# Computed substitutions in an antibody Fv against a DUF1918 domain-containing protein

Target, DUF1918 domain-containing protein from Streptosporangiaceae: MIPGQFTRRDQVAMRRAVVDGTPHRNTAVGEVIGGGHTVNHGTPYVLVCWPGPEGGTDAYHPDRLVRVQRDADGIPRATA

Starting antibody Fv, heavy chain (HC) then light chain (LC), each numbered sequentially: VH: EVQLVESGGGLVQPGGSLRLSCAASGFTLRRFVMSWVRQAPGKGLEWVSVIMGTGRTDYADSVKGRFTISRHNSKNTLYLQMNSLRAEDTAVYYCARFKQGLDVWGQGTTVTVSS VL: DIVMTQSPSFLSASVGDRVTITCRASQGDIYEDLAWYQQKPGKAPKLLIYAASNLASGVPSRFSGSGSGTEFTLTISSLQPEDFATYYCQQYYNISSLTFGQGTKLEIK

A model of the two together, with the target as the first chain:
């Protein structure tokens, strides 16, 4: 099970950009592609793939992420 | 255009040290999980180490405590510092980018540990 | 660490054959967090399949992957001469320990 109750293919954004800040149409939205706990310390992580030429793939603590859906104007909004 | 180029391999005696470099072009290295993978002569692929965008690192048990992965973000370069080298560390060392799987690999640099 | 075991370790087949290579994880469900790589002598590995079944860019459609959980397969539907290589599976369920299978060397008769 992926930490933070995320599942593979969930659409996510950085919490600071969407909940703590003001999101825009080009606020980054990524896809959850995995997650687990680190070997030595058991720290939870969510693996996110960010699309586009400036994208990447990295591991994030689940508290840094929020599940999103784009509204009618294309702006990502927190859903759960 | 996306490319990884390793350097710094060579012949070293047991107990010696060596630093490998991996120069990335065509992408921003710190946006990806990056890894070192090695292959001993006639053997299979062996994962060595990983570094996350946050700077967090992990190592295979066979190298833990002897090897250190690091990067220099402004130089877009990944490093592997290898200390207390042993004969069993003899291998071709690849750096690789993880996106969905290890999708970009360098051509490798050869490390030979021999007395 | 999650140990990945491939079967067979060595395989000889003819051009046009359908070839299947399997990969098993040593512990519980790794979901679809598995990749397949092709490596030719003297060359770096090349990603073939990610997420168990997704074909990487530029990979011929004769390659396919399947499976989930602990058992995975790589299939070549019609073997070509250029498919002579060693094939590796690799789990990334644990991003902090990206372990590979021991490899399957495929020879063309």
């Amino acid at each position: 099970m992926i930490p933070g109750q995320f599942t593979r293919r969930d659409q996510v954004a950085m919490r600071r950009a969407v909940v703590d800040g003001t999101p825009h149409r080009n606020t980054a939205v990524g896809e959850v592609i995995g997650g687990g706990h680190t070997v030595n310390h058991g720290t939870p992580y969510v693996l996110v793939c960010w699309p586009g030429p400036e994208g990447g793939t990295d591991a994030y603590h689940p508290d840094r992420l929020v599940r999103v859906q784009r509204d009618a104007d294309g702006i990502p909004r927190a859903t759960a | 255009e996306v490319q990884l180029v390793e350097s710094g391999g060579g012949l070293v005696q047991p107990g010696g040290s060596l630093r490998l470099s991996c120069a990335a072009s065509g992408f921003t290295l710190r946006r990806f999980v990056m890894s070192w993978v090695r292959q001993a002569p006639g053997k299979g692929l062996e994962w060595v180490s990983v570094i996350m965008g946050t700077g967090r690192t992990d190592y295979a048990d066979s190298v833990k405590g002897r090897f250190t992965i690091s990067r220099h973000n402004s130089k877009n370069t990944l490093y592997l510092q290898m200390n207390s080298l042993r004969a069993e560390d003899t291998a071709v060392y690849y750096c690789a980018r993880f996106k969905q799987g290890l999708d970009v690999w360098g051509q490798g640099t050869t490390v030979t540990v021999s007395s | 660490d999650i140990v990945m075991t491939q079967s067979p370790s060595f395989l000889s087949a003819s051009v046009g054959d359908r070839v299947t290579i399997t990969c098993r994880a040593s512990q519980g469900d790794i979901y679809e967090d598995l990749a397949w790589y092709q490596q030719k002598p003297g060359k770096a590995p090349k990603l073939l399949i990610y997420a168990a079944s997704n074909l990487a860019s530029g990979v011929p459609s004769r390659f396919s992957g399947s499976g989930s959980g602990t058992e995975f397969t790589l299939t070549i539907s019609s073997l070509q001469p250029e498919d002579f290589a060693t094939y590796y599976c690799q789990q990334y369920y644990n991003i902090s320990s990206l372990t590979f299978g021991q490899g399957t060397k495929l020879e063309i008769k």

All structures and binding effects here are computed, not measured, and may be wrong.

## Candidate 1: HC Phe32 to Lys

This substitution in CDR-H1 is predicted to destabilize the complex strongly, so the starting design remains the template. In the template, HC Phe32 lies against target Gly56. The lysine has no reliably modelled position, so its own contacts cannot be read. A likely reason is that a charged, flexible chain is a poor replacement for a flat aromatic ring against glycine.

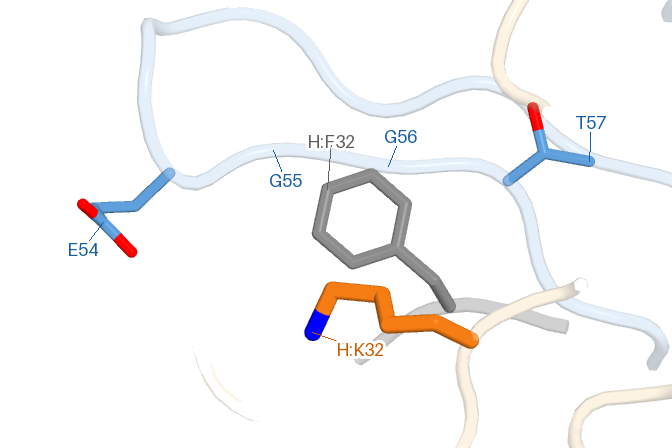
Close-up of HC Phe32 to Lys near target Glu54, Gly55, Gly56 and Thr57, with the old side chain gray, the new one orange and the target's residues blue. Throughout, dashed lines are the polar contacts of just the one model drawn; the text goes by what most predictions agree on, which may be fewer bonds.

## Candidate 2: HC Phe98 to Tyr

The candidate is a much poorer predicted binder, and the template stands. HC Phe98, in CDR-H3, packs against target Leu47 and Thr57. Tyrosine keeps the aromatic ring and adds only a hydroxyl, yet the model cannot settle where it goes. The added polar group may be unwelcome beside Leu47, though without a dependable position this stays an inference.

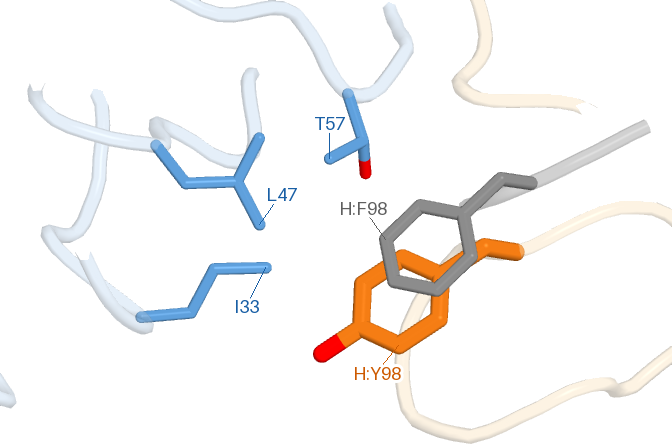
Close-up of HC Phe98 to Tyr near target Ile33, Leu47 and Thr57.

## Candidate 3: HC Asp58 to Glu

Lengthening this CDR-H2 acid is predicted to weaken binding, by a clear but not extreme margin, and the template does not change. HC Asp58 makes only marginal contact with target Asn40. Glutamate carries the same negative charge on a longer side chain, and its placement is uncertain. Since charge is conserved, the extra length is the likelier problem.

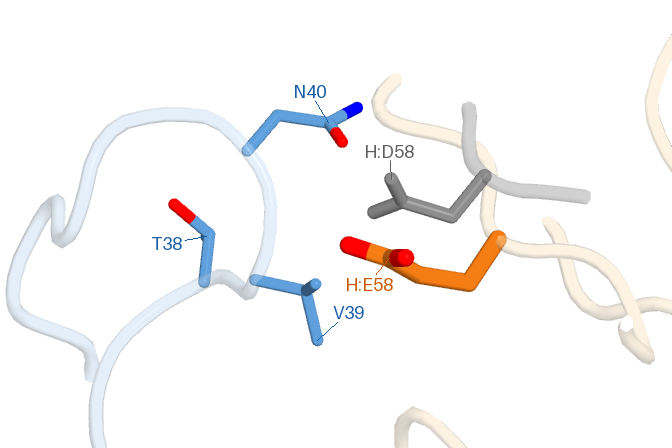
Close-up of HC Asp58 to Glu near target Thr38, Val39 and Asn40.

## Candidate 4: HC Arg31 to Tyr

The modelled interaction gets much weaker with this CDR-H1 substitution, which is not carried forward. In the template, the side chain of HC Arg31 hydrogen-bonds to the backbone of target Glu54 and packs on that residue, while its backbone pairs with the backbone of target Thr57. The tyrosine is not placed with confidence. Losing a positive charge next to an acidic residue plausibly accounts for much of the penalty.

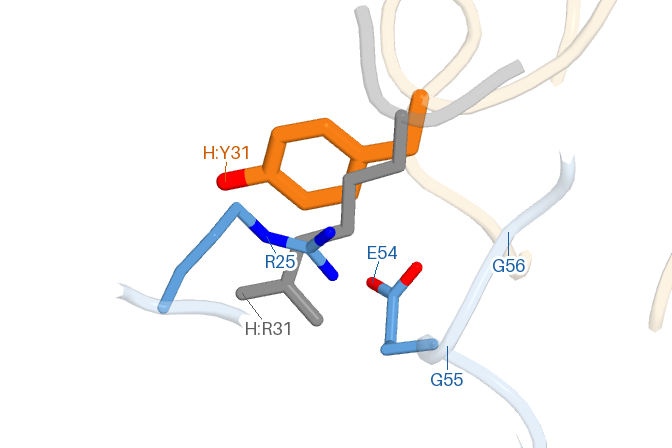
Close-up of HC Arg31 to Tyr near target Arg25, Glu54, Gly55 and Gly56.

## Candidate 5: HC Lys99 to His with LC Ala51 to Phe

Together, these substitutions in CDR-H3 and CDR-L2 put the candidate far behind in the prediction, and the template is retained. HC Lys99 packs on target Cys49 and uses its backbone to hydrogen-bond with target Thr57. LC Ala51 only grazes target Arg8. Neither replacement has a trustworthy position. Histidine is shorter and phenylalanine much bulkier than the residue it replaces, but the pair cannot show which change does the harm.

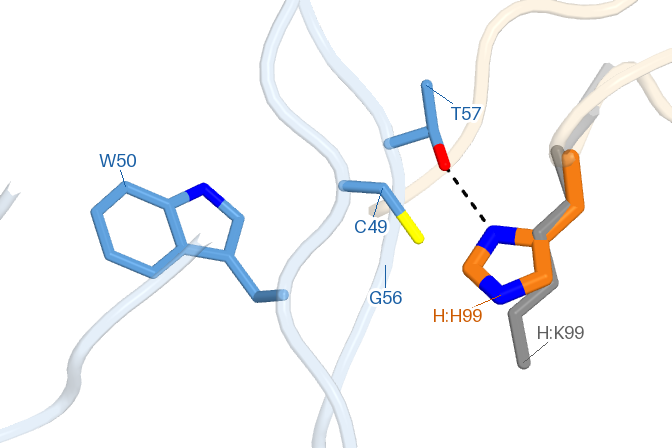
Close-up of HC Lys99 to His near target Cys49, Trp50, Gly56 and Thr57.

## Candidate 6: LC Ser97 to Ala

This candidate comes out ahead in the prediction, by a plain margin, and becomes the new template. The residue sits in CDR-L3 but has no lasting contact with the target, either as serine or as alanine. The substitution removes a hydroxyl group. The contacts do not explain the gain; an effect within the binder is possible but not shown.

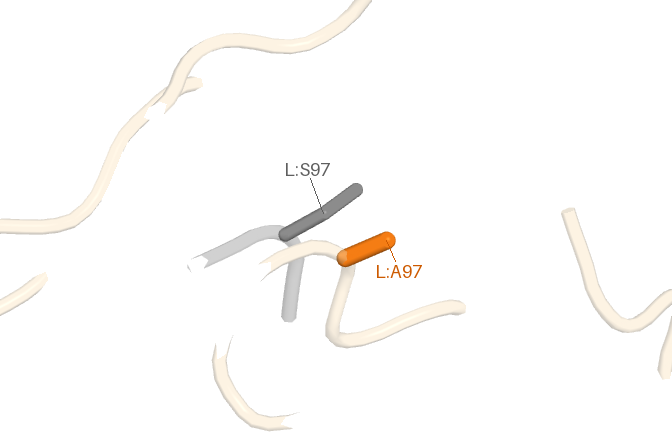
Close-up of LC Ser97 to Ala, where no target residue is close enough to be drawn.

## Candidate 7: HC Val33 to Pro with HC Asp58 to Glu

The pair is predicted to destabilize the complex strongly, leaving the template with LC Ala97 in place. HC Val33, in CDR-H1, forms a backbone-to-backbone hydrogen bond with target Thr57; HC Asp58 scarcely meets target Asn40. Both new residues are poorly resolved in the model. Proline's restricted backbone may disturb the pairing at position 33. Glutamate at position 58 is already unfavorable alone on the starting design, so the loss cannot be assigned to proline.

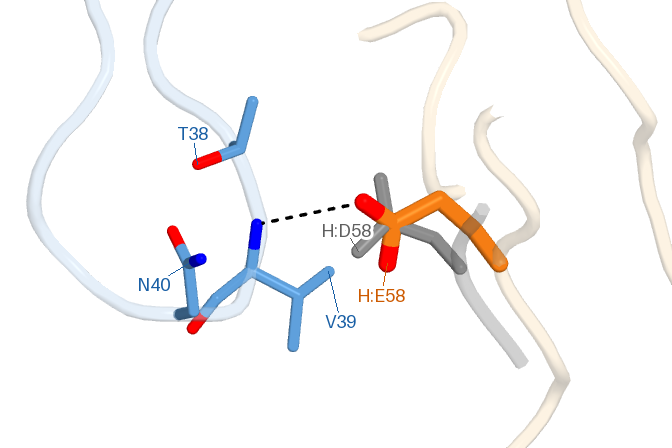
Close-up of HC Asp58 to Glu near target Thr38, Val39 and Asn40.

## Candidate 8: HC Lys99 to Gln

As a single substitution in CDR-H3, this makes a much poorer predicted binder, and the template is kept. The contact at stake is a hydrogen bond from the backbone of HC Lys99 to target Thr57. Glutamine has no confidently modelled position. Because any residue here has a backbone, the penalty may reflect the loss of lysine's length and positive charge, which could help hold the loop in place.

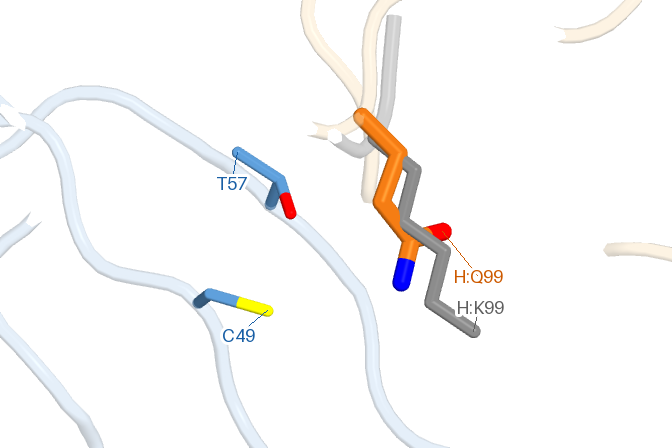
Close-up of HC Lys99 to Gln near target Cys49 and Thr57.

## Candidate 9: HC Gly53 to Arg with HC Lys99 to Gln

Binding is predicted to weaken greatly when these two are combined, so neither enters the template. HC Gly53, in CDR-H2, hydrogen-bonds through its backbone to target Asp58, and HC Lys99 does the same to target Thr57. Both replacements are left without a clear position. Arginine puts a long side chain where there was none, but HC Lys99 to Gln is strongly unfavorable by itself, so the effect of arginine remains hidden.

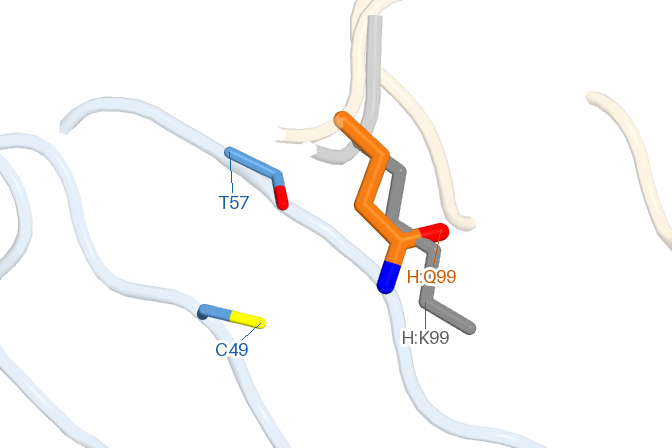
Close-up of HC Lys99 to Gln near target Cys49 and Thr57.

## Candidate 10: HC Gly53 to Gln with LC Ile95 to Val

The prediction places this candidate far behind the template, which carries on unaltered. HC Gly53 again offers its backbone to target Asp58. LC Ile95, in CDR-L3, makes a backbone hydrogen bond to target Tyr45 and packs on target Tyr45 and Leu47. Neither new residue is modelled with confidence. Added bulk at position 53 and a smaller hydrophobic group at position 95 could each be costly, and the pair does not separate them.

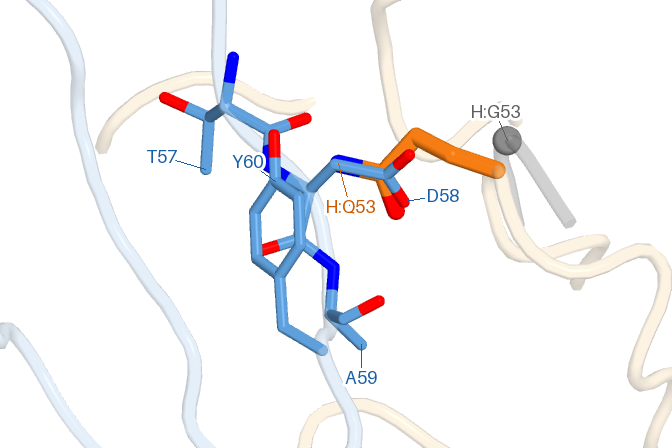
Close-up of HC Gly53 to Gln near target Thr57, Asp58, Ala59 and Tyr60, with the variant laid onto the earlier design's pose.

## Candidate 11: HC Arg56 to Ser

This CDR-H2 substitution is predicted to strengthen binding by a large margin, and it joins LC Ala97 in the template. HC Arg56 packs on target Thr38, whereas the serine hardly reaches it. Around it, HC Asp58 now packs on target Asn40, LC Asn94 hydrogen-bonds to target Tyr45, and LC Ser96 packs on target Thr38. HC Gln100 loses its packing on target Cys49. A smaller side chain probably gives neighboring residues room to approach.

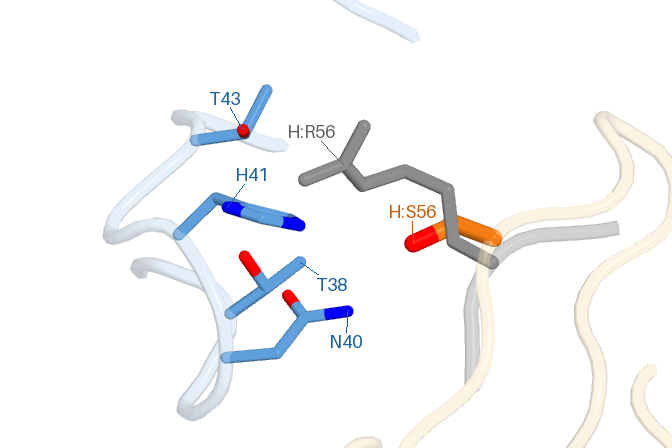
Close-up of HC Arg56 to Ser near target Thr38, Asn40, His41 and Thr43.

## Candidate 12: HC Phe98 to Thr

The modelled interaction becomes much weaker, and phenylalanine stays in the template. HC Phe98 packs on target Leu47 and Thr57; threonine keeps only a faint touch on target Thr57. The neighboring HC Lys99 also loses its backbone hydrogen bond to that residue. Threonine is smaller, more polar and not aromatic, so it likely fills this hydrophobic contact poorly.

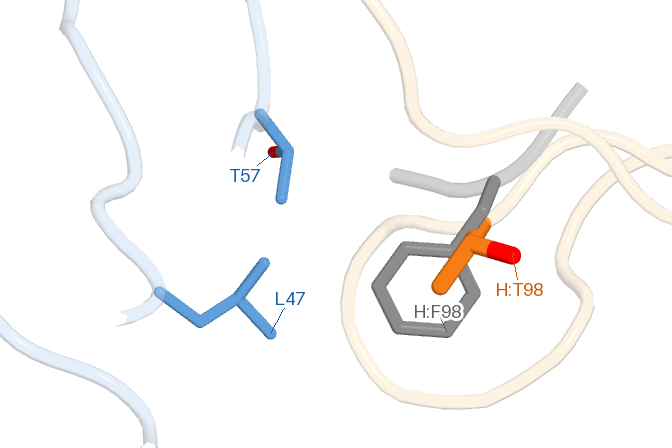
Close-up of HC Phe98 to Thr near target Leu47 and Thr57.

## Candidate 13: LC Ser96 to Val

This CDR-L3 variant is a poorer predicted binder, by a plain margin, and the template keeps its serine. LC Ser96 packs on target Thr38, and its side chain hydrogen-bonds to the backbone of target Val39. Valine still packs on target Thr38 and adds contact with target Tyr45, as does HC Met52, but LC Asn94 loses its hydrogen bond to that tyrosine. Valine's side chain cannot hydrogen-bond, which probably outweighs the extra packing.

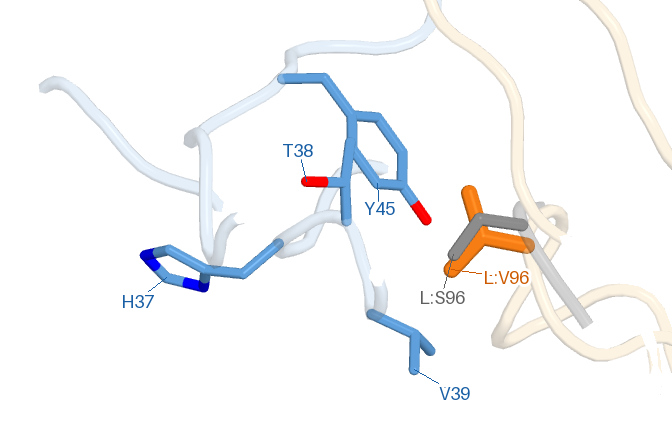
Close-up of LC Ser96 to Val near target His37, Thr38, Val39 and Tyr45.

## Candidate 14: HC Thr54 to Ser

The candidate is a better predicted binder, by a plain margin, and supplies the next template. HC Thr54, in CDR-H2, lightly touches target Asp58, Ala59 and Arg64. Serine retains only the light touch on target Asp58. The substitution removes one methyl group and keeps the hydroxyl. Slightly less crowding is possible, but the contacts themselves do not account for the gain.

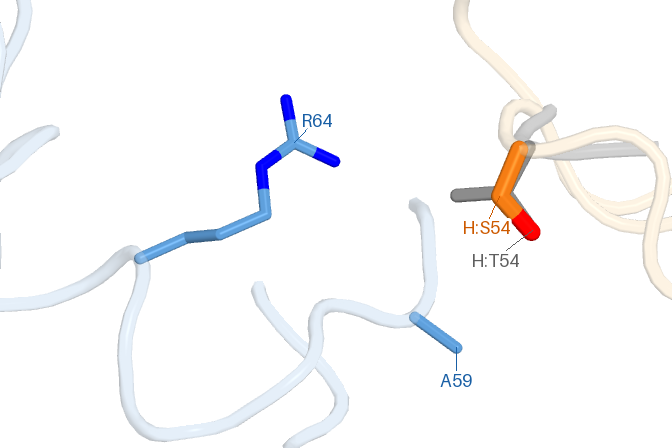
Close-up of HC Thr54 to Ser near target Ala59 and Arg64.

## Candidate 15: HC Arg31 to Tyr with LC Ser96 to Leu

This pair is predicted to destabilize the complex strongly, and the template is unchanged. HC Arg31 now forms a salt bridge with target Glu54 besides its earlier hydrogen bonds and packing. LC Ser96 packs on target Thr38 and bonds through its side chain to the backbone of target Val39. Neither replacement has a firm modelled position. Tyrosine cannot replace arginine's charge, and leucine cannot replace serine's hydrogen bond, but the share owed to leucine is unknown.

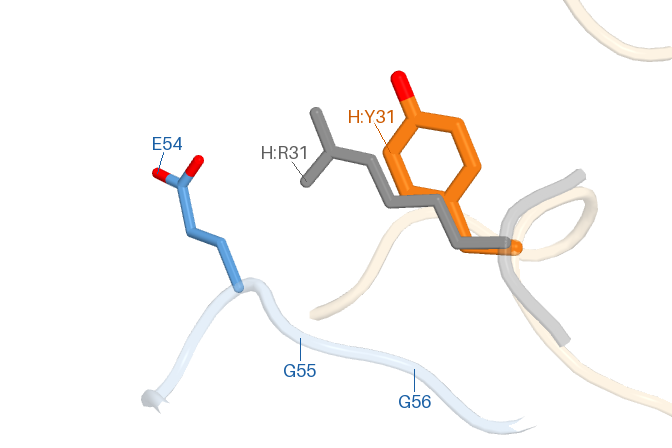
Close-up of HC Arg31 to Tyr near target Glu54, Gly55 and Gly56.

## Candidate 16: HC Gln100 to Arg with HC Leu102 to Phe

The two CDR-H3 substitutions together come out plainly ahead in the prediction, and both enter the template. HC Gln100 is only loosely in contact with target Ile33 and Cys49; arginine forms a salt bridge with target Glu31 and packs on target Cys49. Position 102 has no steady target contact before or after. Elsewhere, HC Ser56 gains a hydrogen bond to target Asn40 and LC Glu32 a salt bridge with target Arg9, while HC Met52 and HC Phe98 lose packing on target Thr38 and Leu47, respectively. The new charge pairing is a plausible source of the gain, but phenylalanine's part is not isolated.

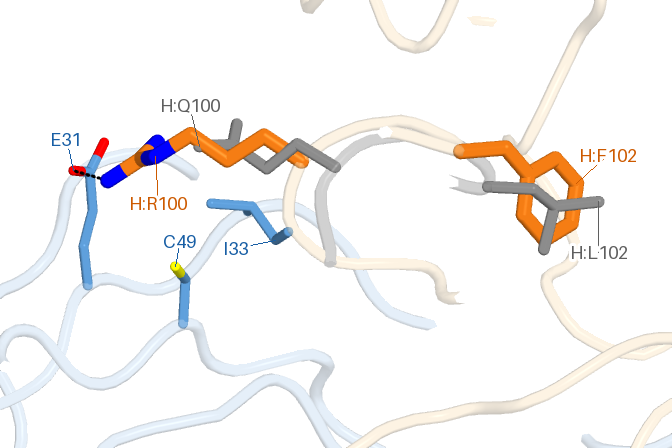
Close-up of HC Gln100 to Arg and HC Leu102 to Phe near target Glu31, Ile33 and Cys49.

## Candidate 17: LC Tyr93 to Arg with LC Ile95 to Phe

Binding is predicted to weaken greatly with this CDR-L3 pair, which is set aside. LC Tyr93 has slight contact with target Met1, Arg8, Gly35 and Tyr45; arginine brings a like charge close to target Arg8. At position 95, phenylalanine still packs on target Leu47 but loses both the packing and the backbone hydrogen bond to target Tyr45. Hydrogen bonds from HC Ser56 and HC Thr57 to target Asn40 also disappear. Charge repulsion probably contributes, though the two substitutions are not tested apart.

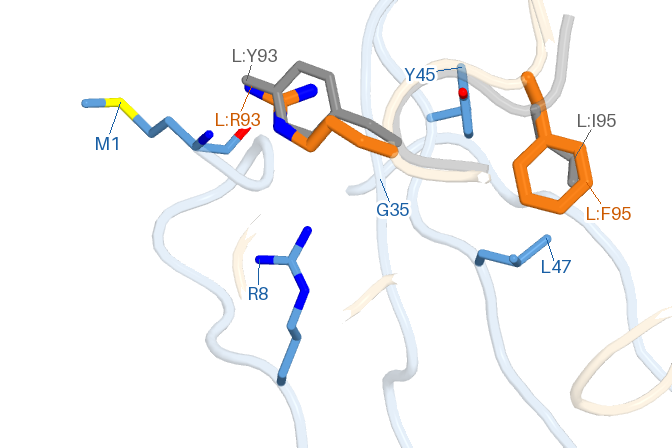
Close-up of LC Tyr93 to Arg and LC Ile95 to Phe near target Met1, Arg8, Gly35, Tyr45 and Leu47.

## Candidate 18: HC Val33 to Ser with LC Ile95 to Trp

The candidate falls far behind in the prediction, so the template holds. HC Val33 packs on target Asp58 and pairs through its backbone with target Thr57. LC Ile95 packs on target Tyr45 and Leu47 and makes its backbone hydrogen bond to target Tyr45. Neither new residue can be placed reliably. Serine offers less hydrophobic surface and tryptophan far more bulk, either of which could hurt; the pair leaves their shares unresolved.

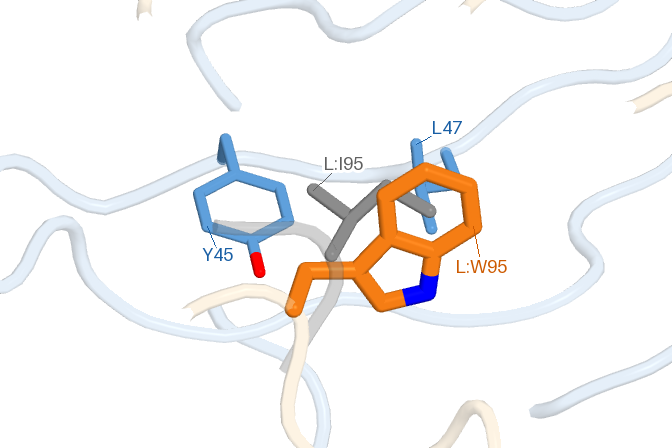
Close-up of LC Ile95 to Trp near target Tyr45 and Leu47.

## Final design

The best predicted binder is the template from candidate 16, carrying HC Thr54 to Ser, HC Arg56 to Ser, HC Gln100 to Arg, HC Leu102 to Phe and LC Ser97 to Ala. It is predicted to bind much more strongly than the starting design.

Final design, HC then LC: VH: EVQLVESGGGLVQPGGSLRLSCAASGFTLRRFVMSWVRQAPGKGLEWVSVIMGSGSTDYADSVKGRFTISRHNSKNTLYLQMNSLRAEDTAVYYCARFKRGFDVWGQGTTVTVSS VL: DIVMTQSPSFLSASVGDRVTITCRASQGDIYEDLAWYQQKPGKAPKLLIYAASNLASGVPSRFSGSGSGTEFTLTISSLQPEDFATYYCQQYYNISALTFGQGTKLEIK

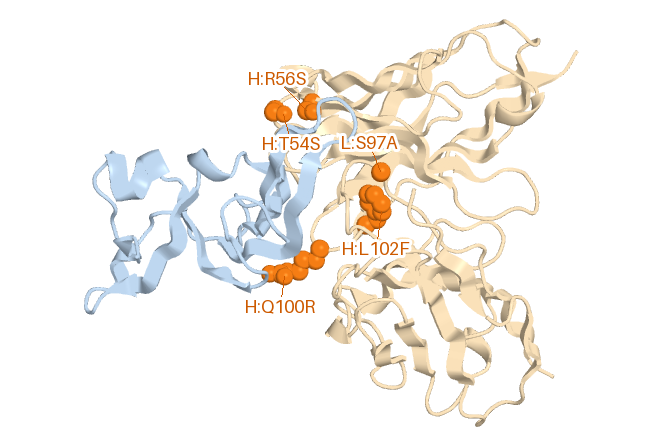
The whole final complex, with the target pale blue, the binder pale orange and the side chains that differ from the start shown as orange spheres.

## What this target wants from a binder

The predictions favor a heavy chain that follows the target's Glu54 to Asp58 stretch closely. Position 31 wants arginine, which pairs with target Glu54, and position 32 favors phenylalanine over lysine against target Gly56. Position 98 wants phenylalanine itself: both tyrosine and threonine are strongly unfavorable. Lysine is preferred to glutamine at position 99.

In CDR-H2, small side chains do well. Serine is favored over arginine at position 56 and over threonine at position 54, while aspartate is favored over the longer glutamate at position 58. Glycine at position 53 looks worth keeping, but its replacements are tested only alongside other substitutions. The same doubt applies to valine at HC position 33.

Arginine at HC position 100 is a promising partner for target Glu31, although its benefit is not separated from that of phenylalanine at position 102.

On the light chain, serine at position 96 suits the backbone of target Val39 better than valine does. Isoleucine at position 95 fits target Tyr45 and Leu47, and every pair that replaces it fares badly, though none isolates it. The acidic residues LC Glu32 and LC Asp33 form salt bridges with target Arg9 and Arg8 in the final model, so added positive charge near this patch is best avoided; neither acid is itself varied. Alanine at LC position 97 is also favored, for reasons the contacts do not reveal.